# Editing an antibody Fv against the thioesterase YigI

The target is the bacterial medium/long-chain acyl-CoA thioesterase YigI.

Target sequence: MKFEPKSDTYKKKVKESFERQEFMKLINAQLIDVRPGYCEIHVPYHSSLTQQHGFFHAGIISTIADNAAGYAGFSLMEENSSVLTVEFKINLMAPGDGELLIGKSNVLKNGRTLTICTSEVFISKNGVEKLCAAAQLTLIELKNSSDQK

Starting Fv, numbered sequentially along each of its heavy (HC) and light (LC) chains: VH: EVQLVESGPALVKPTQTLTLTCSFSGFSLSKGRTYVSWIRQPPGKALEWLALIRYNEDEDYITYSSSLKTRLTISKDTSKSQVVLTMTNMDPVDTATYYCARDGDKKYSPLNYFQLWGRGTLVTVSS VL: QPVLTQPPSASGTPGQRVTISCSGSSSIIGNYSLSWYQQVPGTAPKLLIYGEQFRPSGVPDRFSGSKSATSASLAISGLQSEDEADYYCAAFRQTIDPIVVFGGGTKLTVL

In silico complex, binder last:
């Protein structure tokens, strides 16, 4: 589905919001692509992000699924709005065994109040991408509640 | 085999606008993420990154060196497999060899680096 | 503006091991994609190391890369006369607003 943003500065607001997140800095998450109703976030491997077997922790996988969806939805929202995740379900289908996590999210439905997104998380190893998680998310737009403090 | 060739004037007068073209063979700029940079090197001095263009299917992402951004414009022409750099208000301190370089193949690594370089073109700025 | 700092020169004799450093902030060294380039005078730079430690095909295994919190290193073991060149580190931030910076370069002399 093709969406239209409500602001021609939608990339700037998403970039600035992402950069205000200290947690994204802590995990070295990278905002790679933002389009109307789409967001892609990468996290390079680091041993501090691993679970007990040296694979990416499910928490990191879930974080990029949630953040990519939040910004996919945020890209369609009004300039003076903020976004919150209401709920999500994630299926962890394969180990995060690789060099890079790749979170891709699309808006399924941009409703008046609720926005529904899907996220897919891939693990890249030796140039081969494998799907390792899938999620569905419900977001809410908080109008007249700017994301910027 | 992929090759990069820089072309443009060898001599430019102060205040004039420089236009450089990077021509590619062996890949297309119309699909997927392709990262191309312009980098310059004054004689006997260090490499200086100038600009980068990243193409994706919907739009390009472009970044300029912060110190030079008011003077630089980078664009692409997919029909000619070219990336073009324009630099305004040239000054003798801009005399340098200008290189174009392409990012690495993401099939083999998700990381960024300059895998492929042109041979460079010397631009002299003199009255 | 990000900055990478290299020593302006280094030297060694054939067969020795030489290390060239590249210093920067912890955010640059920790978060950017680091790479090393060799430039023989009169030629274009050539990639030696990417992703701080990986060698592309055709680069001898006597070239190696590593990093710490605020520094990256290029090591050349078994130094050869043809290794006499300028060496540059670079850092590349892959975002929708990408950033690239080069170090100042190190002139390696083989004695």
């Amino acid at each position: 589905m093709k969406f239209e943003p409500k602001s021609d500065t939608y990339k700037k607001k998403v970039k600035e919001s992402f950069e205000r997140q200290e947690f994204m800095k802590l995990i070295n998450a990278q905002l790679i692509d933002v389009r109307p109703g789409y967001c892609e976030i990468h996290v390079p491997y680091h041993s501090s992000l691993t679970q007990q077997h040296g694979f990416f922790h499910a928490g990191i996988i879930s974080t990029i699924a949630d953040n990519a969806a939040g910004y996919a939805g945020f890209s369609l929202m009004e300039e003076n709005s903020s976004v919150l995740t209401v709920e999500f379900k994630i299926n962890l289908m394969a180990p995060g065994d690789g060099e890079l996590l790749i979170g891709k999210s699309n808006v399924l439905k941009n409703g008046r109040t609720l926005t529904i997104c899907t996220s897919e998380v891939f693990i890249s190893k030796n140039g081969v991408e494998k799907l390792c998680a899938a999620a569905q998310l419900t977001l809410i737009e908080l109008k007249n509640s700017s994301d910027q403090k | 085999e992929v090759q990069l060739v820089e072309s443009g004037p060898a001599l430019v007068k102060p205040t004039q606008t420089l236009t450089l073209t990077c021509s590619f063979s062996g890949f297309s700029l119309s699909k997927g993420r392709t990262y191309v940079s312009w980098i310059r090197q004054p004689p006997g001095k260090a490499l200086e990154w100038l600009a980068l263009i990243r193409y994706n299917e919907d739009e390009d992402y472009i970044t300029y060196s912060s110190s030079l951004k008011t003077r630089l414009t980078i664009s692409k022409d997919t029909s000619k497999s070219q990336v073009v750099l324009t630099m305004t208000n040239m000054d003798p301190v801009d005399t340098a060899t200008y290189y174009c370089a392409r990012d690495g193949d993401k099939k083999y690594s998700p990381l960024n680096y300059f895998q492929l370089w042109g041979r460079g073109t010397l631009v002299t700025v003199s009255s | 503006q990000p900055v990478l700092t290299q020593p302006p020169s280094a030297s060694g004799t054939p067969g020795q091991r030489v290390t060239i450093s590249c210093s920067g902030s912890s955010s640059i060294i920790g978060n950017y994609s680091l790479s090393w380039y060799q430039q023989v005078p009169g030629t274009a730079p050539k990639l030696l190391i990417y992703g701080e430690q990986f060698r592309p095909s055709g680069v001898p295994d006597r070239f190696s890369g590593s990093k710490s919190a605020t520094s990256a290193s290029l090591a050349i073991s078994g130094l050869q006369s043809e290794d006499e060149a300028d060496y540059y580190c670079a850092a590349f931030r892959q975002t929708i607003d990408p950033i690239v910076v080069f170090g100042g370069g190190t002139k390696l002399t083989v004695l």

All structures and changes in binding here are computed predictions, and none has been checked by measurement.

## Step 1

In the event of HC R33->H/HC K107->R/LC N31->Q, affinity for the target will probably stay put. In CDR-H1, histidine still rests against target I32, but trades arginine's salt bridges with target D33 and E40 for a hydrogen bond to E40. In CDR-L1, the longer glutamine adds a hydrogen bond to the backbone of target K25, which may compensate. HC 107 stays peripheral. The starting design remains the running best.

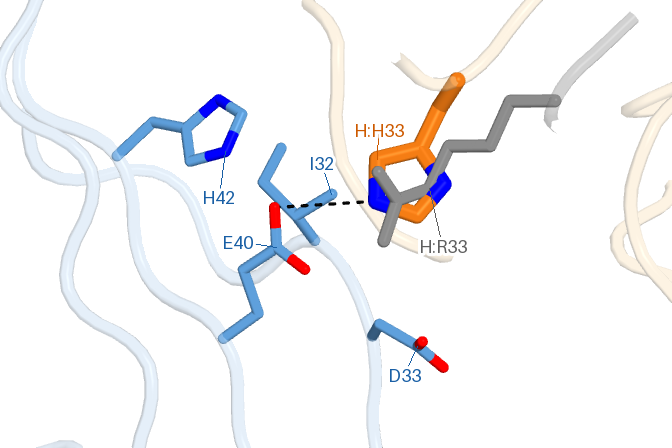
HC R33->H, with the old side chain in gray, the new one in orange and target I32, D33, E40 and H42 in blue. These views use one predicted model apiece and draw its polar contacts as dashes; the text counts only contacts that most of the models share.

## Step 2

With HC R54->H/HC Y61->S in place, predicted binding is far weaker than for the running best. Before editing, these CDR-H2 residues hold a target strand: R54 hydrogen-bonds to the backbone of I32, and Y61 to D33 and the backbone of V34. The shorter replacements probably cannot reach as far, though the variant yields no reliable complex to inspect. Both edits are dropped.

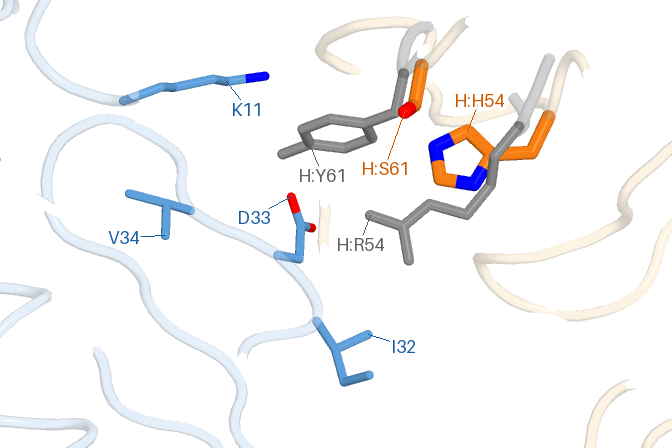
HC Y61->S and HC R54->H beside target K11, I32, D33 and V34.

## Step 3

One would expect the HC R33->K/HC E59->L/LC G30->P variant to bind much more weakly than the running best. Its placement on the target is uncertain, so explanations are tentative. Lysine keeps the charge but lacks arginine's forked tip, leucine cannot replace the salt bridge from HC E59 to target K11, and proline restricts the CDR-L1 backbone. None is kept.

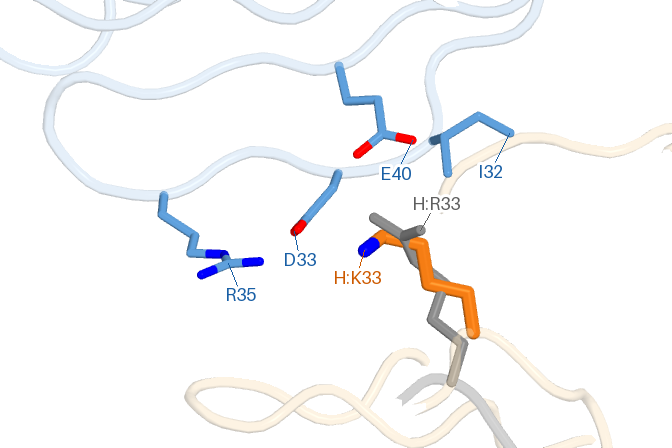
HC R33->K near target I32, D33, R35 and E40.

## Step 4

In the event of HC N56->E/HC Y61->H/LC I96->T, affinity will probably fall sharply, and the edits are discarded. No dependable binding geometry emerges. In CDR-L3, I96 lies against target K15, L31, I32 and D33, and the smaller, polar threonine may fill that space poorly. The variant also removes the hydroxyl of HC Y61 and puts an acid near target D33.

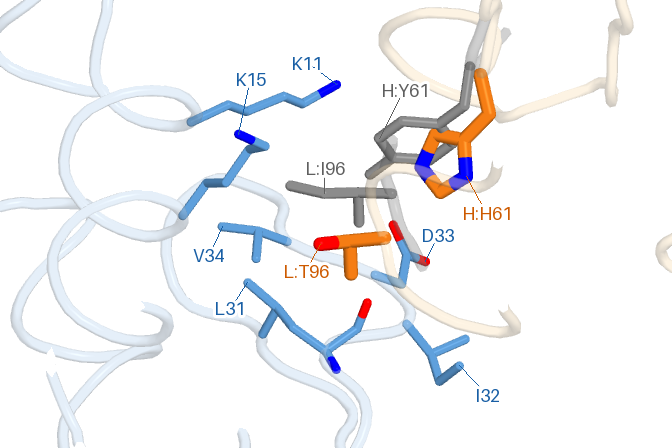
LC I96->T and HC Y61->H, laid onto the earlier design's pose, with target K11, K15, L31, I32, D33 and V34.

## Step 5

With HC D58->E/LC S33->I in place, predicted binding is far stronger, making this the running best. In CDR-L1, serine has no stable contact, whereas isoleucine reaches target P44, a good nonpolar partner. HC 58 goes from a salt bridge with target R35 to packing against it. Elsewhere, HC R54 pairs with target D33, HC S109 hydrogen-bonds to target E99, and HC Y61 gives up several contacts while bonding to target K11. Neither edit can be credited alone.

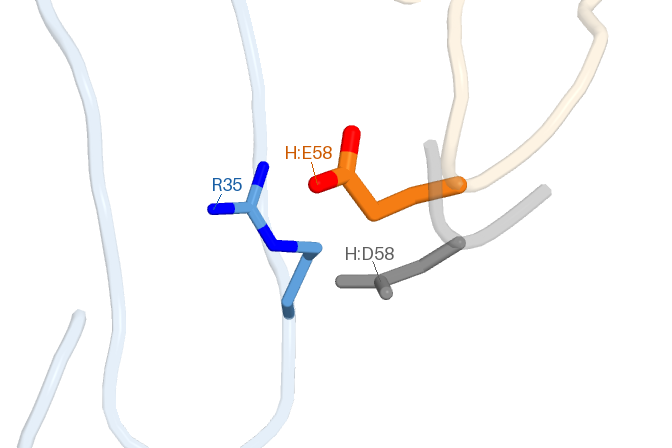
HC D58->E next to target R35.

## Step 6

One would expect the HC E59->W/LC F54->R/LC R93->Y variant to bind far more weakly, so the running best stands. Tryptophan settles against target R35 and Y38 but forfeits the salt bridge to target K11. LC 54 leaves target E99, and LC 93 loses its salt bridge to target E19. The binder shifts, and HC R33 and R54 lose their pairing with target D33. The new aromatic packing apparently cannot repay these losses.

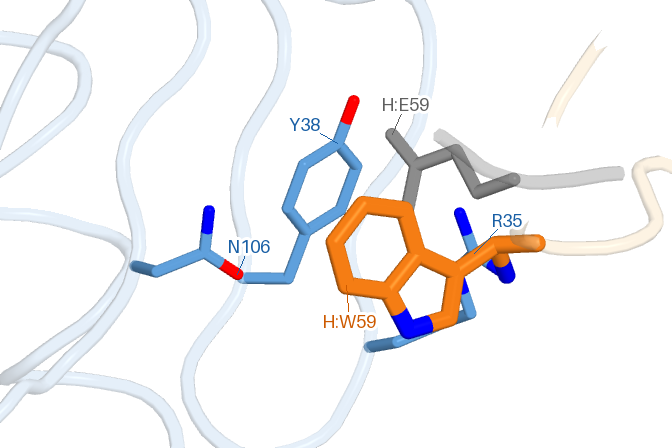
HC E59->W with target R35, Y38 and N106, the old binder laid onto the new pose.

## Step 7

In the event of HC N56->G/HC K107->D/LC Q94->N, affinity will probably decrease. In CDR-L3, the shorter asparagine retains target I32 but no longer reaches target Q30. The edited HC positions lose only glancing contacts. However, HC R33 and R54 both give up salt bridges to target D33, with R33 turning toward target H42, E129 and the like-charged K104. That rearrangement may contribute, and the edits are left behind.

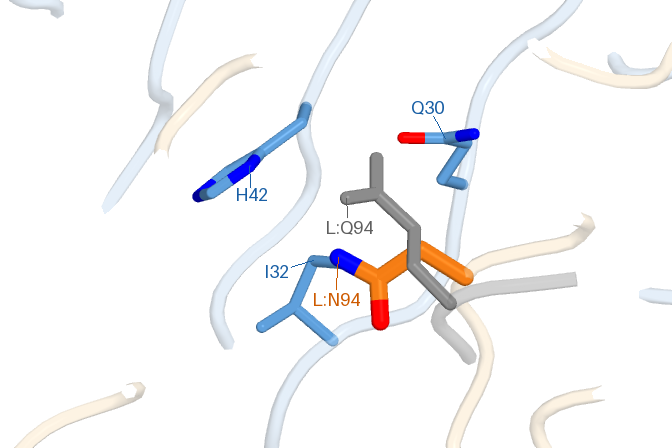
LC Q94->N beside target Q30, I32 and H42.

## Step 8

With HC L111->I/LC F54->M in place, modelled binding is weaker than for the running best, which is retained. In CDR-H3, leucine touches target L100, but isoleucine, branching closer to the backbone, does not hold that contact. In CDR-L2, methionine only grazes target E99, where the phenylalanine ring sits firmly. Shape seems to matter here even when hydrophobic character is conserved.

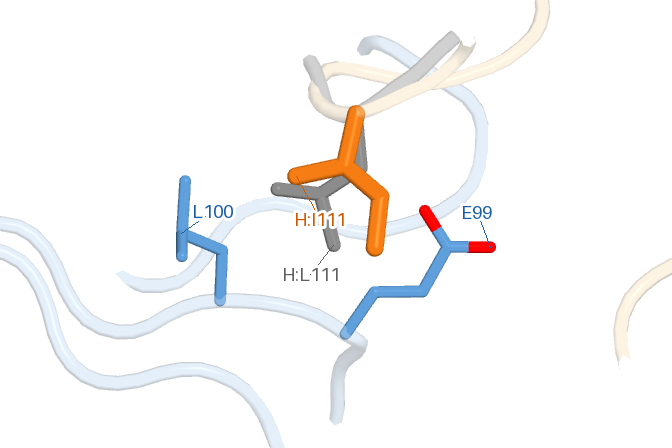
HC L111->I near target E99 and L100.

## Step 9

One would expect the HC R33->Y/HC R54->T variant to bind far more weakly than the running best, and it is set aside. The complex cannot be modelled with confidence. Both arginines pair with target D33, and HC R33 also with target E40, so neutral replacements plausibly leave this acidic patch without a counter-charge.

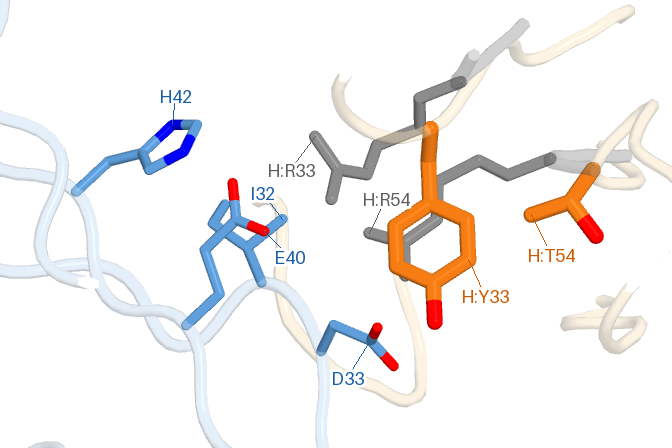
HC R33->Y and HC R54->T with target I32, D33, E40 and H42.

## Step 10

In the event of LC G30->Q/LC N31->R, affinity will probably hold steady. Both CDR-L1 positions gain backbone hydrogen bonds to target N28, and arginine lies along target K25. However, the asparagine's bond to the K25 backbone disappears, as does the bond from HC Y61 to target K11. Gains and losses appear to cancel, and the running best is unchanged.

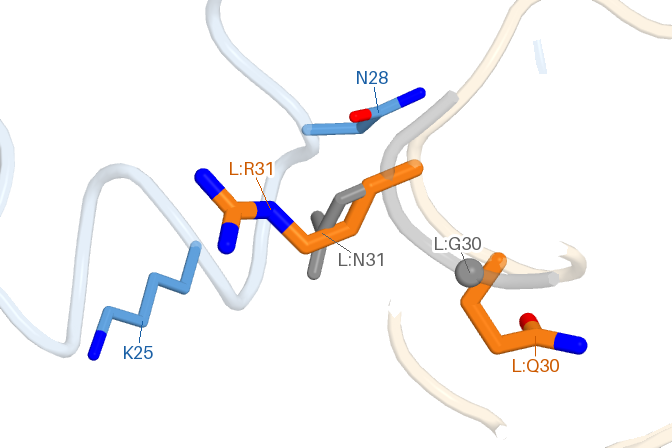
LC N31->R and LC G30->Q beside target K25 and N28.

## Step 11

With HC N56->T/LC Q94->Y in place, predicted binding is stronger, and both edits join the running best. Tyrosine keeps glutamine's contacts with target Q30 and I32 and extends to target H42, its broad ring suiting this strand surface. HC T56 makes no lasting contact, and HC E58 stops packing against target R35. Tyrosine is the likelier contributor, though it is not tested alone.

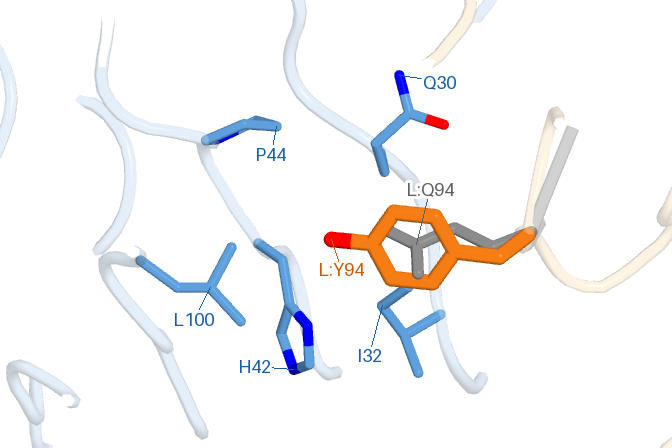
LC Q94->Y among target Q30, I32, H42, P44 and L100.

## Step 12

One would expect the LC N31->R/LC Y32->F variant to bind more weakly than the running best, so it is not adopted. Arginine exchanges a hydrogen bond to the backbone of target K25 for bonds to target N28 and the A29 backbone. Phenylalanine loses tyrosine's faint contact with N28. The cost may lie farther away, where LC F54 leaves target Y45 and HC E58 loses a salt bridge with target R35.

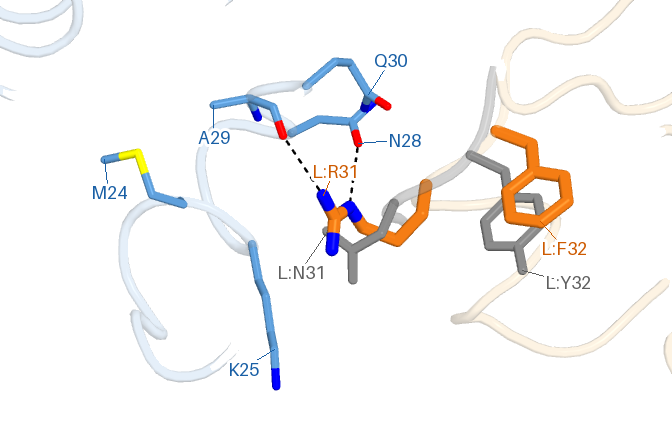
LC N31->R and LC Y32->F near target M24, K25, N28, A29 and Q30.

## Step 13

In the event of HC R33->F/LC N31->F, affinity will probably drop steeply. HC F33 touches target I32 and D33 but cannot form salt bridges with D33 or E40. LC F31 spreads over target E19, M24 and K25, giving up the hydrogen bond to the K25 backbone. LC Y94 also loses target I32. Nonpolar rings seem a poor trade for these polar contacts, and neither is kept.

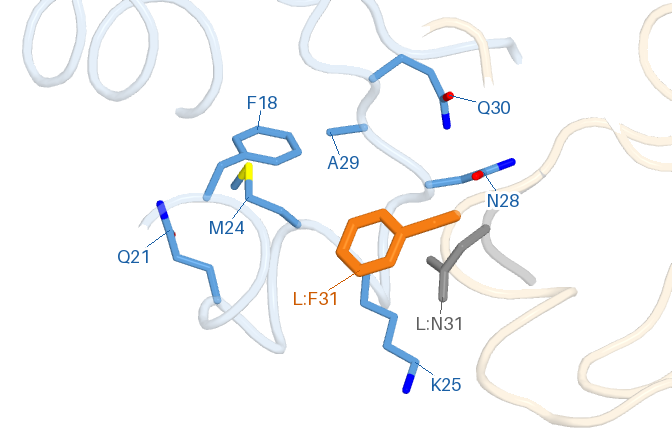
LC N31->F with target F18, Q21, M24, K25, N28, A29 and Q30.

## Step 14

With LC Y50->V/LC Y94->H in place, computed binding is weaker than for the running best, and both tyrosines stay. LC Y50, although a framework residue, packs against and hydrogen-bonds to target E99, which the short valine cannot do. Histidine retains target Q30 and I32 but misses H42. CDR-H3 also loses hydrogen bonds to target E99 and G127, suggesting that the effects spread beyond the edited sites.

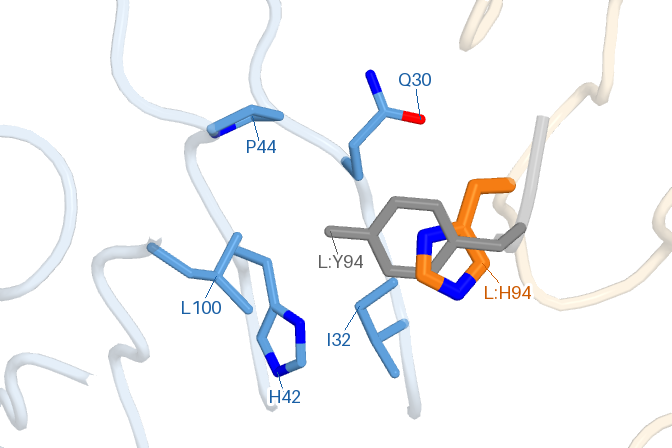
LC Y94->H beside target Q30, I32, H42, P44 and L100.

## Step 15

One would expect the LC N31->R/LC Y32->F/LC E52->N variant to bind more tightly, and it becomes the running best. Only LC E52->N separates it from step 12, so that edit makes the difference in this background. In CDR-L2, glutamate merely brushes target N28, Y45 and H46, whereas neutral asparagine hydrogen-bonds to N28.

The neighbors adjust too. LC G30, R31 and F32 bond to target N28 through their backbones, LC S26 bonds to target K25, and LC Q53 to the backbone of target Y45. LC R31 reaches the backbone of target E19, despite lying near the positive K25. Removing the acid may let these loops seat more closely.

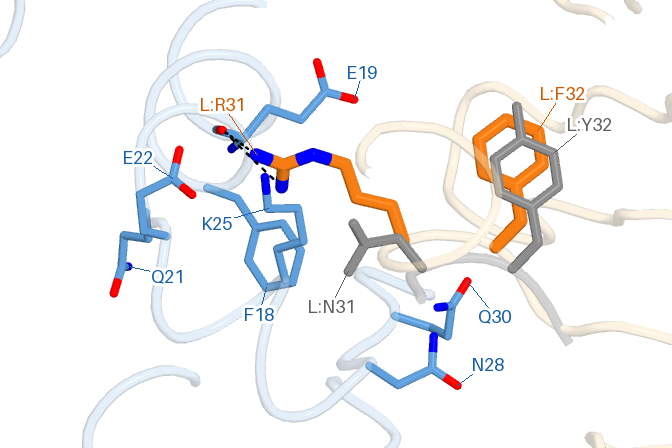
LC N31->R and LC Y32->F with target F18, E19, Q21, E22, K25, N28 and Q30.

## The resulting design

The best design overall comes from step 15 and is predicted to bind far more strongly than the start. It carries HC N56->T/HC D58->E/LC N31->R/LC Y32->F/LC S33->I/LC E52->N/LC Q94->Y.

Final sequence: VH: EVQLVESGPALVKPTQTLTLTCSFSGFSLSKGRTYVSWIRQPPGKALEWLALIRYTEEEDYITYSSSLKTRLTISKDTSKSQVVLTMTNMDPVDTATYYCARDGDKKYSPLNYFQLWGRGTLVTVSS VL: QPVLTQPPSASGTPGQRVTISCSGSSSIIGRFILSWYQQVPGTAPKLLIYGNQFRPSGVPDRFSGSKSATSASLAISGLQSEDEADYYCAAFRYTIDPIVVFGGGTKLTVL

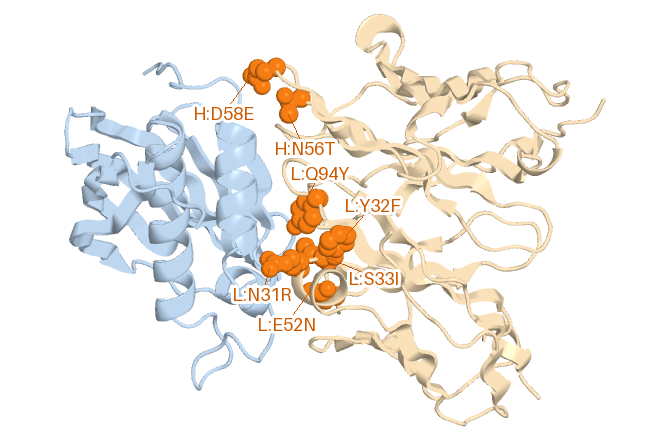
The whole final complex, with the target in pale blue, the binder in pale orange and side chains that differ from the start as orange spheres.

## What this target wants

The predictions favor a firm hold on the target strand from Q30 to D33. Arginine at HC 33 pairs with target D33 and E40, although histidine is tolerated in one combination. Arginine at HC 54 and isoleucine at LC 96 engage the strand's backbone. On the adjacent helix, target K11, K15 and E19 are met by opposite charges at HC E59, LC D97 and LC R93, with HC Y61 also bonding to K11.

Around this core, the favored designs offer shaped packing: isoleucine at LC 33 for target P44, tyrosine at LC 94 for target Q30 and I32, and leucine at HC 111 for target L100. Aromatics at LC 50 and 54 flank target E99. Target N28 suits hydrogen-bonding partners, particularly asparagine rather than glutamate at LC 52.

The predictions discourage replacing salt bridges with nonpolar bulk, shortening side chains that reach the strands, and assuming that conservative swaps are harmless. Because edits come in groups, most of these preferences are inferences, and a pair that hurts by itself can still belong to a better design.